Side-chain choices in a nanobody against Killer protein

The target, Killer protein from Gammaproteobacteria: MIKSWKHKGLQKLFEKGDISGVQAQDAERIRLRLLVIDEALSTDEFRNYPGFRFHPLKGDRKNLFSITVRANWRITFEFTDGDAYILNLEDYH

The starting nanobody: QVQLQESGGGLVQAGGSLRLSCTTSGFTLRPFVVSWFRQAPGEEREFVGAIKLFADSTDYADSVKGRFTISRDNAKNTFYLQMNSLKTEDTAVYYCAAEMAGTGDYTLPEGYNYWGQGTQVTVSS

Modelled complex:
Amino acid sequence: MIKSWKHKGLQKLFEKGDISGVQAQDAERIRLRLLVIDEALSTDEFRNYPGFRFHPLKGDRKNLFSITVRANWRITFEFTDGDAYILNLEDYH
Amino acid sequence: QVQLQESGGGLVQAGGSLRLSCTTSGFTLRPFVVSWFRQAPGEEREFVGAIKLFADSTDYADSVKGRFTISRDNAKNTFYLQMNSLKTEDTAVYYCAAEMAGTGDYTLPEGYNYWGQGTQVTVSS
């Protein structure tokens, strides 16, 4: 389950269907990824979805995982025992 | 190794009913959408209907709403298309397909990663 949020636009989209905090072209992609994250029991459930490019981050951010939305946009989150935390939407360069 | 296989096509009189099956195998992940498309000779593949597996919801093309119903049997890894009140314009090859990328665009054939071989439905007057 998703337990906490860093990005308020993700939270509004997931809880209320409110797309105002994300790009309209990405809203459904993001919503579907949030549903996968919410239902997942382990990180193995992310590895083989086409286009997710699921991986852990490195260095100071090694506690985070990344799932690609589109281009350089990503959802980052902590994941422990079926629960996800501090979900954020980031543009990576 | 991912496979979808349609069955249940055939010849039916207008006003009749037919149930198509789509048996799935080799999926290690849940698809976002499983859909039915159809193609008449000389035409492009046309969206018929979808079942959204993370939302447990269905959507249908306007031309089939109220006549066609999608369902699933998880124990058999099978999706069904129940077609009622069939018309001659429903004559086509019917395909099932799976969308695995989570793009959100489920009405266009280009968004689908896996396809069945198709099953012919012929509706006679």
């Amino acid at each position: 389950m998703i337990k906490s949020w860093k990005h308020k636009g993700l939270q509004k989209l997931f809880e209320k269907g409110d797309i105002s905090g994300v790009q309209a072209q990405d809203a459904e992609r993001i919503r579907l990824r949030l549903l996968v994250i919410d239902e997942a029991l382990s990180t193995d459930e992310f590895r083989n979805y086409p286009g997710f490019r699921f991986h852990p981050l490195k260095g100071d951010r090694k506690n985070l995982f990344s799932i690609t939305v589109r281009a350089n946009w990503r959802i980052t989150f902590e994941f422990t025992d079926g629960d996800a935390y501090i979900l954020n939407l980031e543009d990576y360069h | 190794q991912v496979q979808l296989q349609e069955s249940g096509g055939g010849l039916v009189q207008a006003g009749g009913s037919l149930r198509l099956s789509c048996t799935t195998s080799g999926f290690t992940l849940r698809p976002f959408v499983v859909s039915w498309f159809r193609q008449a000779p000389g035409e492009e593949r046309e969206f018929v209907g979808a079942i959204k597996l993370f939302a447990d919801s269905t959507d249908y093309a306007d031309s089939v709403k109220g006549r066609f119903t999608i369902s699933r049997d998880n124990a058999k890894n099978t999706f069904y298309l129940q077609m009622n009140s069939l018309k001659t314009e429903d004559t086509a090859v019917y395909y099932c397909a799976a969308e695995m990328a989570g793009t959100g665009d489920y009405t266009l054939p280009e968004g689908y990663n896996y396809w069945g071989q198709g099953t012919q439905v012929t509706v006679s007057s």

The site combines helical target residues, including Arg29, Leu32, Arg33, Leu35, Val36, Glu39 and Asn48, with loop residues Tyr49, Pro50 and Phe52. Numbering runs sequentially along each chain and follows no antibody scheme. All structures and binding effects described here are computed predictions rather than measurements.

In the nanobody's CDR1, Leu29 rests against target Asn48 and Tyr49, Arg30 forms a salt bridge with Glu39 and a backbone hydrogen bond to Tyr49, and Phe32 nestles among Leu32, Val36, Tyr49 and Phe52. CDR2 contributes Phe54, and CDR3 contributes Met100 through Thr103. Each candidate is built on the current lead, initially this nanobody, and compared with it.

Should Gly102Glu go into the affinity-maturation round? No; it is predicted to undermine binding severely. Gly102 in CDR3 makes a backbone hydrogen bond to target Arg33, whereas the glutamate variant cannot be placed reliably on the target. A backbone this close to the helix may leave little room for a side chain.

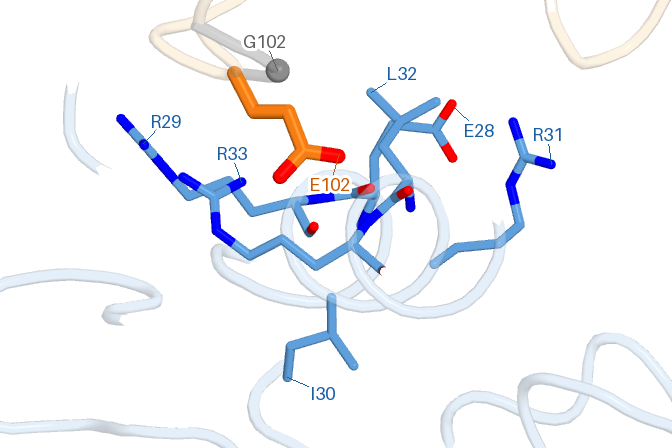
Gly102Glu laid onto the lead's pose near target Glu28 through Arg33, with the old residue gray, the new one orange and target residues blue. Only one of the repeated predictions is pictured each time, with dashes for its possible hydrogen bonds; only those that persist from model to model count as bonds in the text.

How does Thr103Gln look for binding? Poor; predicted binding deteriorates. Thr103 in CDR3 leans on target Arg29, and with glutamine the binding arrangement becomes uncertain. Both are polar, so the loss may reflect trading a compact, branched side chain for a longer, flexible one.

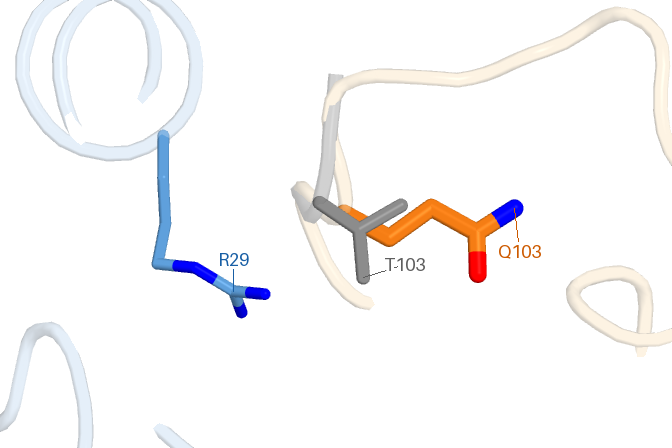
Thr103Gln beside target Arg29.

Will the target be bound less tightly after Thr103Gly? Yes, less tightly, according to the prediction. Glycine removes the side chain that meets target Arg29, and no dependable pose emerges. Lost packing and a floppier loop are both plausible causes.

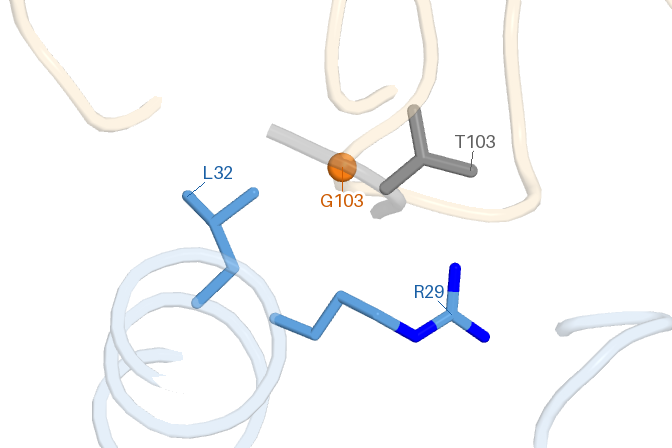
Thr103Gly with target Arg29 and Leu32.

Does Ala101Ser/Gly102Gln compromise binding relative to the current lead? Yes, modelled binding is much worse. Both original CDR3 residues make backbone hydrogen bonds to target Arg33, while the variant's contacts are unresolved. The result resembles that of Gly102Glu, but the serine's share cannot be separated from the glutamine's.

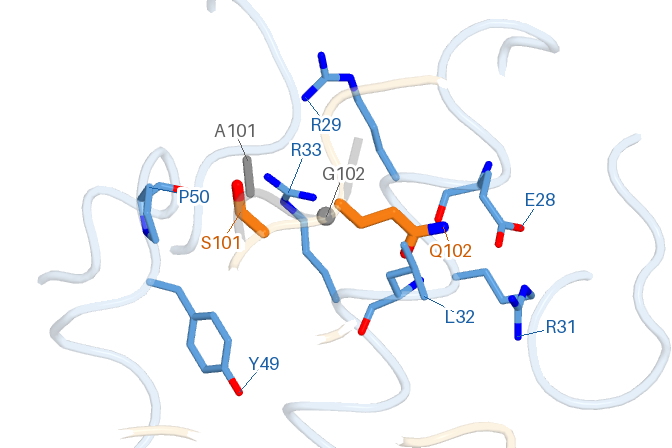
Ala101Ser/Gly102Gln laid onto the lead's pose near target Arg29, Leu32, Arg33, Tyr49 and Pro50.

Can the Gly102Trp variant out-bind the current lead? No, it is predicted to fall short. With no trustworthy pose, the fate of the hydrogen bond to target Arg33 is unknown. An indole ring is probably hard to accommodate where glycine approaches the helix.

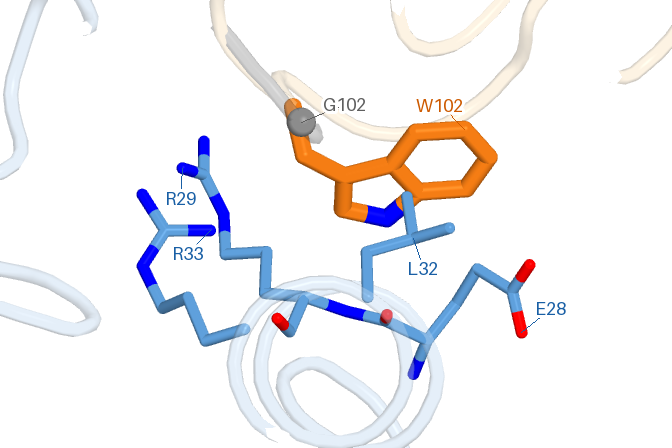
Gly102Trp laid onto the lead's pose near target Glu28, Arg29, Leu32 and Arg33.

Does Thr103Tyr belong in the affinity-maturation round? No; computed binding drops sharply. Threonine's contact with target Arg29 gives way to an ill-defined complex. Aromatic rings can stack against arginine, but this position appears to suit a smaller side chain.

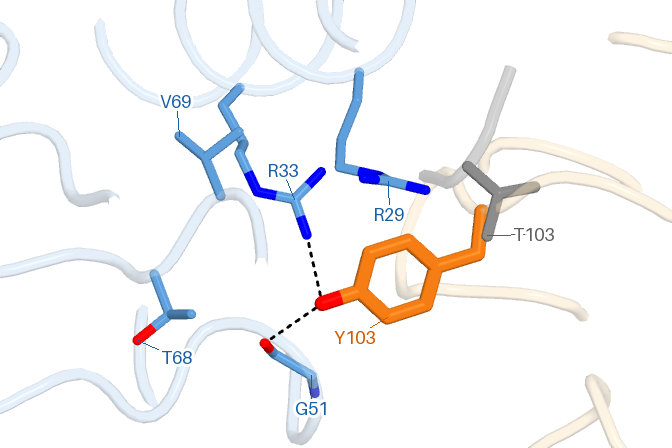
Thr103Tyr with target Arg29, Arg33, Gly51, Thr68 and Val69.

How does Gly104Ala look for binding? Very poor, with a large predicted loss. Gly104 in CDR3 only grazes target Glu28 and Leu32, yet one added methyl group leaves the nanobody without a convincing placement. Such light contacts hardly explain the loss; the loop may need a backbone conformation that favors glycine.

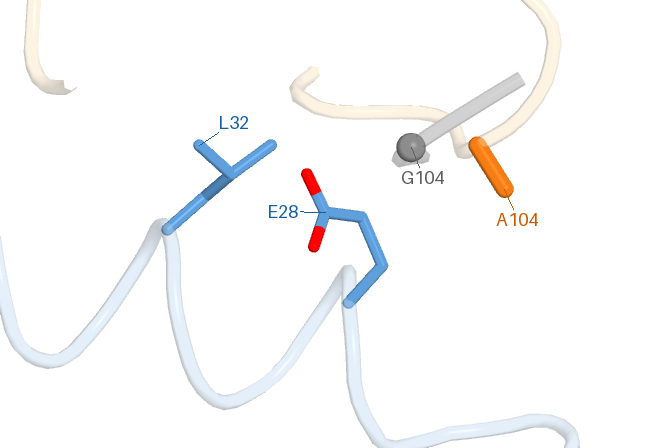
Gly104Ala with target Glu28 and Leu32.

Will the target be held less tightly after Gly102Leu? Yes, it is expected to be held far less tightly. The pose in which glycine bonds to target Arg33 has no reliable successor. Charged, aromatic and aliphatic replacements all lose here, and the largest, tryptophan, loses least. That suggests a need for glycine itself more than a penalty proportional to size.

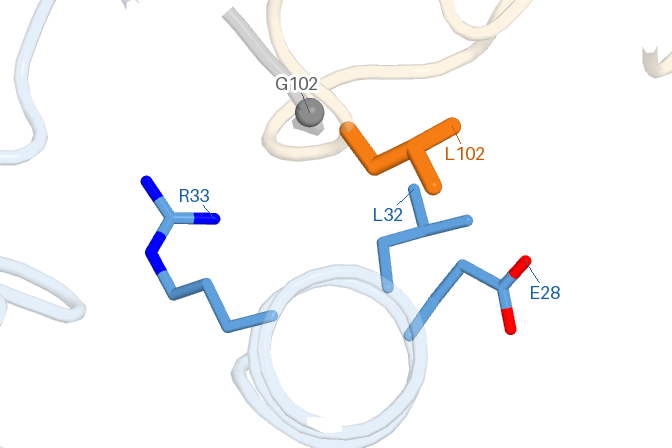
Gly102Leu laid onto the lead's pose near target Glu28, Leu32 and Arg33.

Does Met100Phe/Ala101Leu compromise binding relative to the current lead? Yes, heavily, in the prediction. Met100 lies against target Pro50 and Ala101 bonds through the backbone to target Arg33, but where their replacements sit is unclear. Extra hydrophobic bulk may crowd this part of CDR3, though neither replacement can be blamed alone.

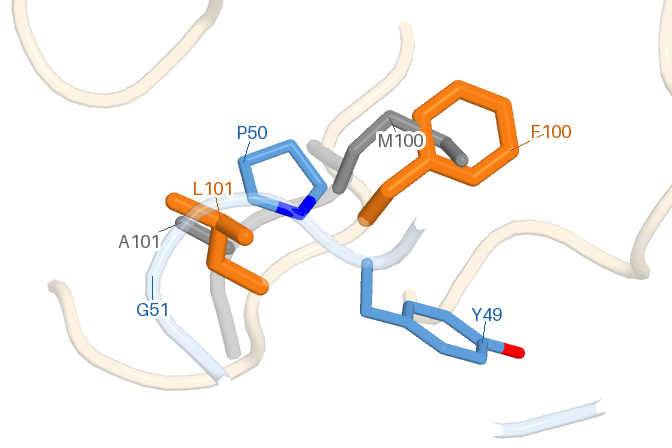
Met100Phe/Ala101Leu laid onto the lead's pose near target Tyr49, Pro50 and Gly51.

Can the Ala101Ile/Thr103Ser variant out-bind the current lead? No, its computed binding falls far short. The original residues engage target Arg33 and Arg29 respectively, and the new pair yields no settled arrangement. Isoleucine adds branching beside a hydrogen-bonded backbone, while serine lacks threonine's methyl group. Either or both could matter.

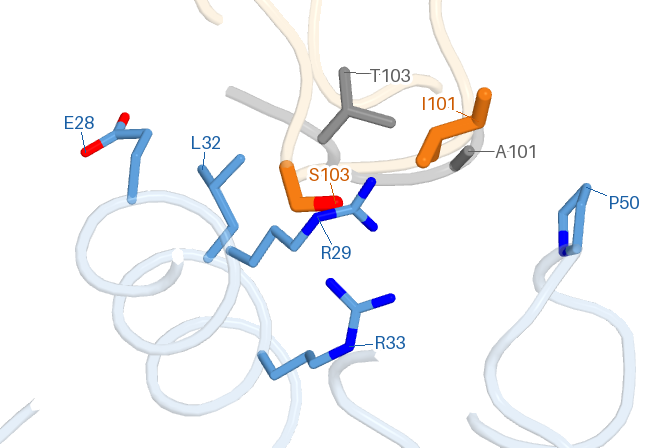
Ala101Ile/Thr103Ser laid onto the lead's pose near target Glu28, Arg29, Leu32, Arg33 and Pro50.

Should Leu29His go into the affinity-maturation round? It is optional; predicted binding is about the same. Histidine keeps this CDR1 position's contacts with target Asn48 and Tyr49 and also reaches Pro50. Elsewhere, the nanobody loses the backbone hydrogen bonds from Arg30 to target Tyr49 and from Ala101 to target Arg33, along with Met100's contact with Pro50. Gains and losses may cancel, and the starting nanobody remains the current lead.

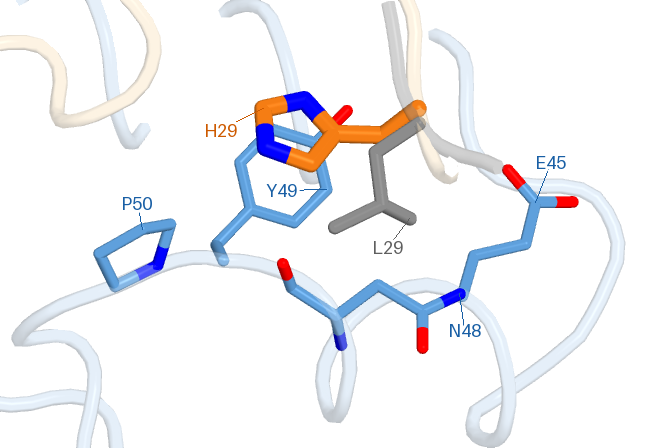
Leu29His with target Glu45, Asn48, Tyr49 and Pro50.

How does Leu108Arg look for binding? Promising: predicted binding improves. Neither residue at this CDR3 position touches the target consistently, so contacts do not explain the gain. An indirect effect on loop shape or overall charge is possible. This candidate becomes the current lead.

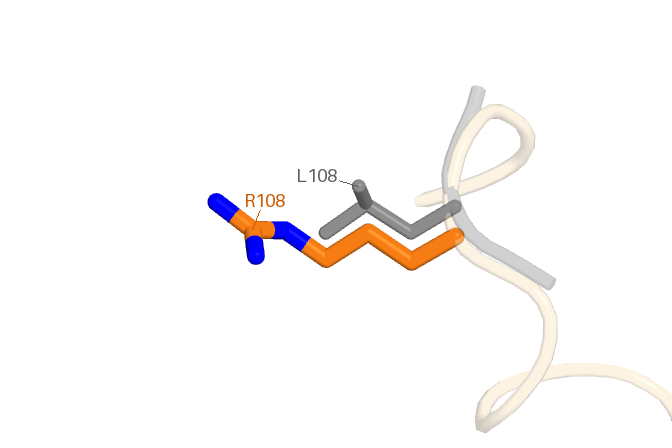
Leu108Arg, with no target residue close enough to be drawn.

Will the target be bound less tightly after Ala101Gly/Gly111Ala? No, more tightly, as modelled. Where Ala101 makes a backbone hydrogen bond to target Arg33, Gly101 only brushes Arg33, Pro50 and Phe52 in this candidate. Position 111, also in CDR3, has no persistent target contact before or after. The pair may help the loop settle, but neither earns separate credit. Both join Arg108 in the current lead.

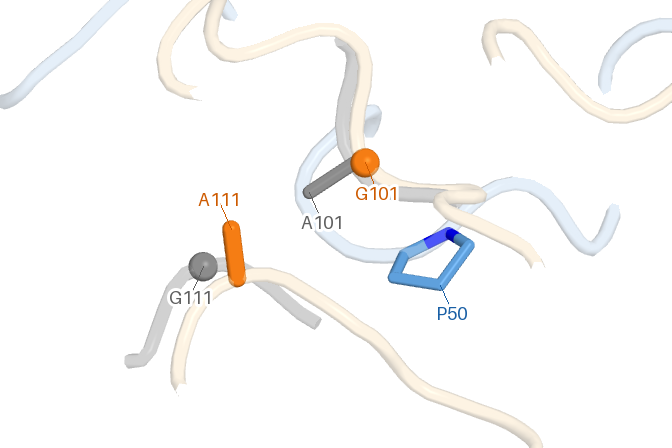
Ala101Gly/Gly111Ala with target Pro50.

Does Thr103Tyr compromise binding relative to this updated lead? Yes, the predicted loss is again large. This time tyrosine can be placed, and it lies against target Arg29 as threonine does. The contact alone therefore cannot account for the result; fitting the ring may strain the loop. Thr103 stays.

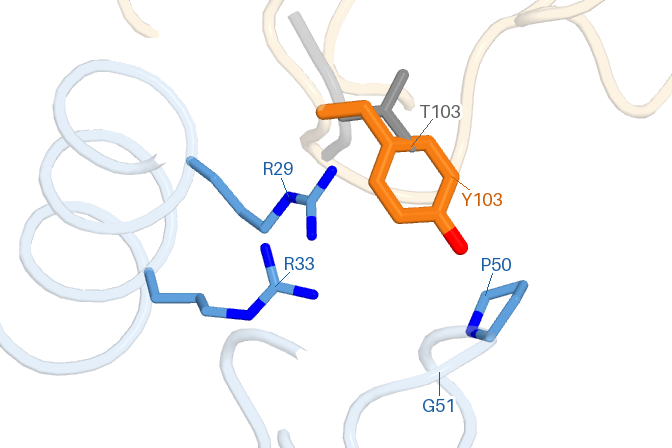
Thr103Tyr with target Arg29, Arg33, Pro50 and Gly51.

Can the Leu29Val variant out-bind the current lead? Yes, it is predicted to. In the current lead, Leu29 sits against target Glu45, Asn48 and Tyr49, and valine keeps the same partners. The shorter, less flexible side chain may fit this patch at lower cost, although the contacts do not establish why. Val29 is carried forward.

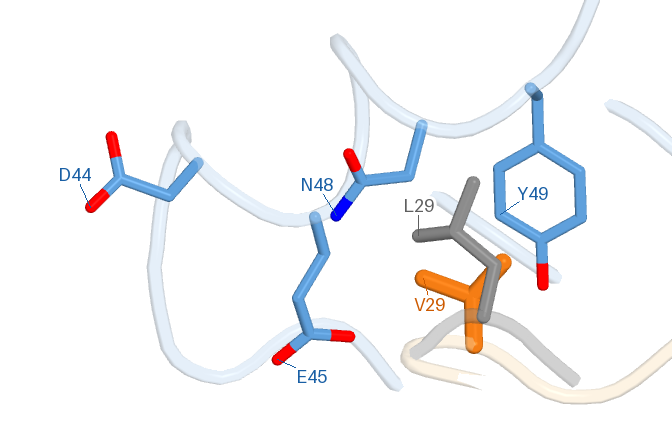
Leu29Val with target Asp44, Glu45, Asn48 and Tyr49.

Should Val29Tyr/Phe54Glu go into the affinity-maturation round? No; it is expected to weaken binding greatly. Val29 meets target Glu45, Asn48 and Tyr49, and Phe54 covers target Leu35, Val36 and Glu39, but the variant has no credible pose. Glutamate would put a negative charge beside hydrophobic residues and acidic Glu39, while tyrosine may be too large for valine's place. Their effects cannot be separated, and neither is kept.

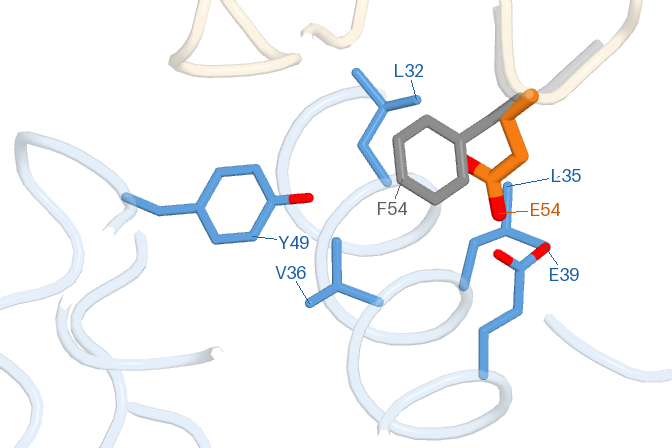
Phe54Glu laid onto the lead's pose near target Leu32, Leu35, Val36, Glu39 and Tyr49.

The best design overall carries Leu29Val/Ala101Gly/Leu108Arg/Gly111Ala and is predicted to bind far better than the starting nanobody. Its interface is modelled with confidence and includes a hydrogen bond from Thr28 to target Asn48 and a backbone hydrogen bond from Gly101 to target Arg33.

Its sequence: QVQLQESGGGLVQAGGSLRLSCTTSGFTVRPFVVSWFRQAPGEEREFVGAIKLFADSTDYADSVKGRFTISRDNAKNTFYLQMNSLKTEDTAVYYCAAEMGGTGDYTRPEAYNYWGQGTQVTVSS

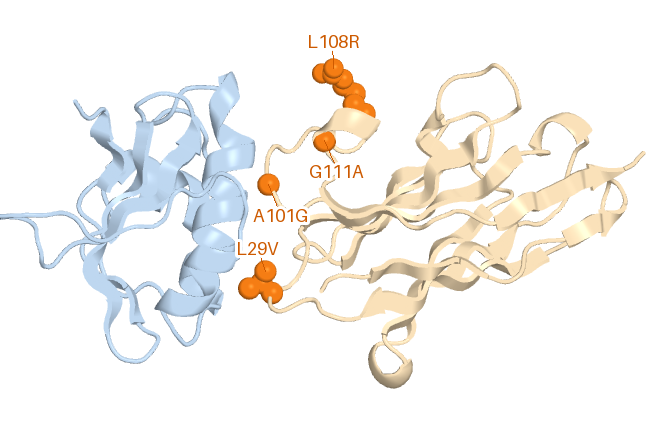
The whole final complex, with the target pale blue, the nanobody pale orange and side chains that differ from the start as orange spheres.

Against this target, the predictions favor a binder that covers the hydrophobic patch around target Leu32, Leu35, Val36 and Tyr49 while holding a compact CDR3 against target Arg29 and Arg33. Nanobody Phe32 and Phe54 supply the aromatic cover, Arg30 pairs with target Glu39, and Met100 meets target Pro50. Those roles rest on modelled contacts, since none of these residues is replaced alone. At nanobody position 29, small, branched valine is preferred to leucine, which histidine only matches.

In CDR3, the predictions favor glycine at 102 and 104, threonine at 103, and Gly101 together with Ala111. Arg108 helps despite having no regular target partner. They argue against adding side chains at 102 or 104, enlarging or removing the one at 103, bulking up 100 and 101 together, and combining a large residue at 29 with an acidic one at 54.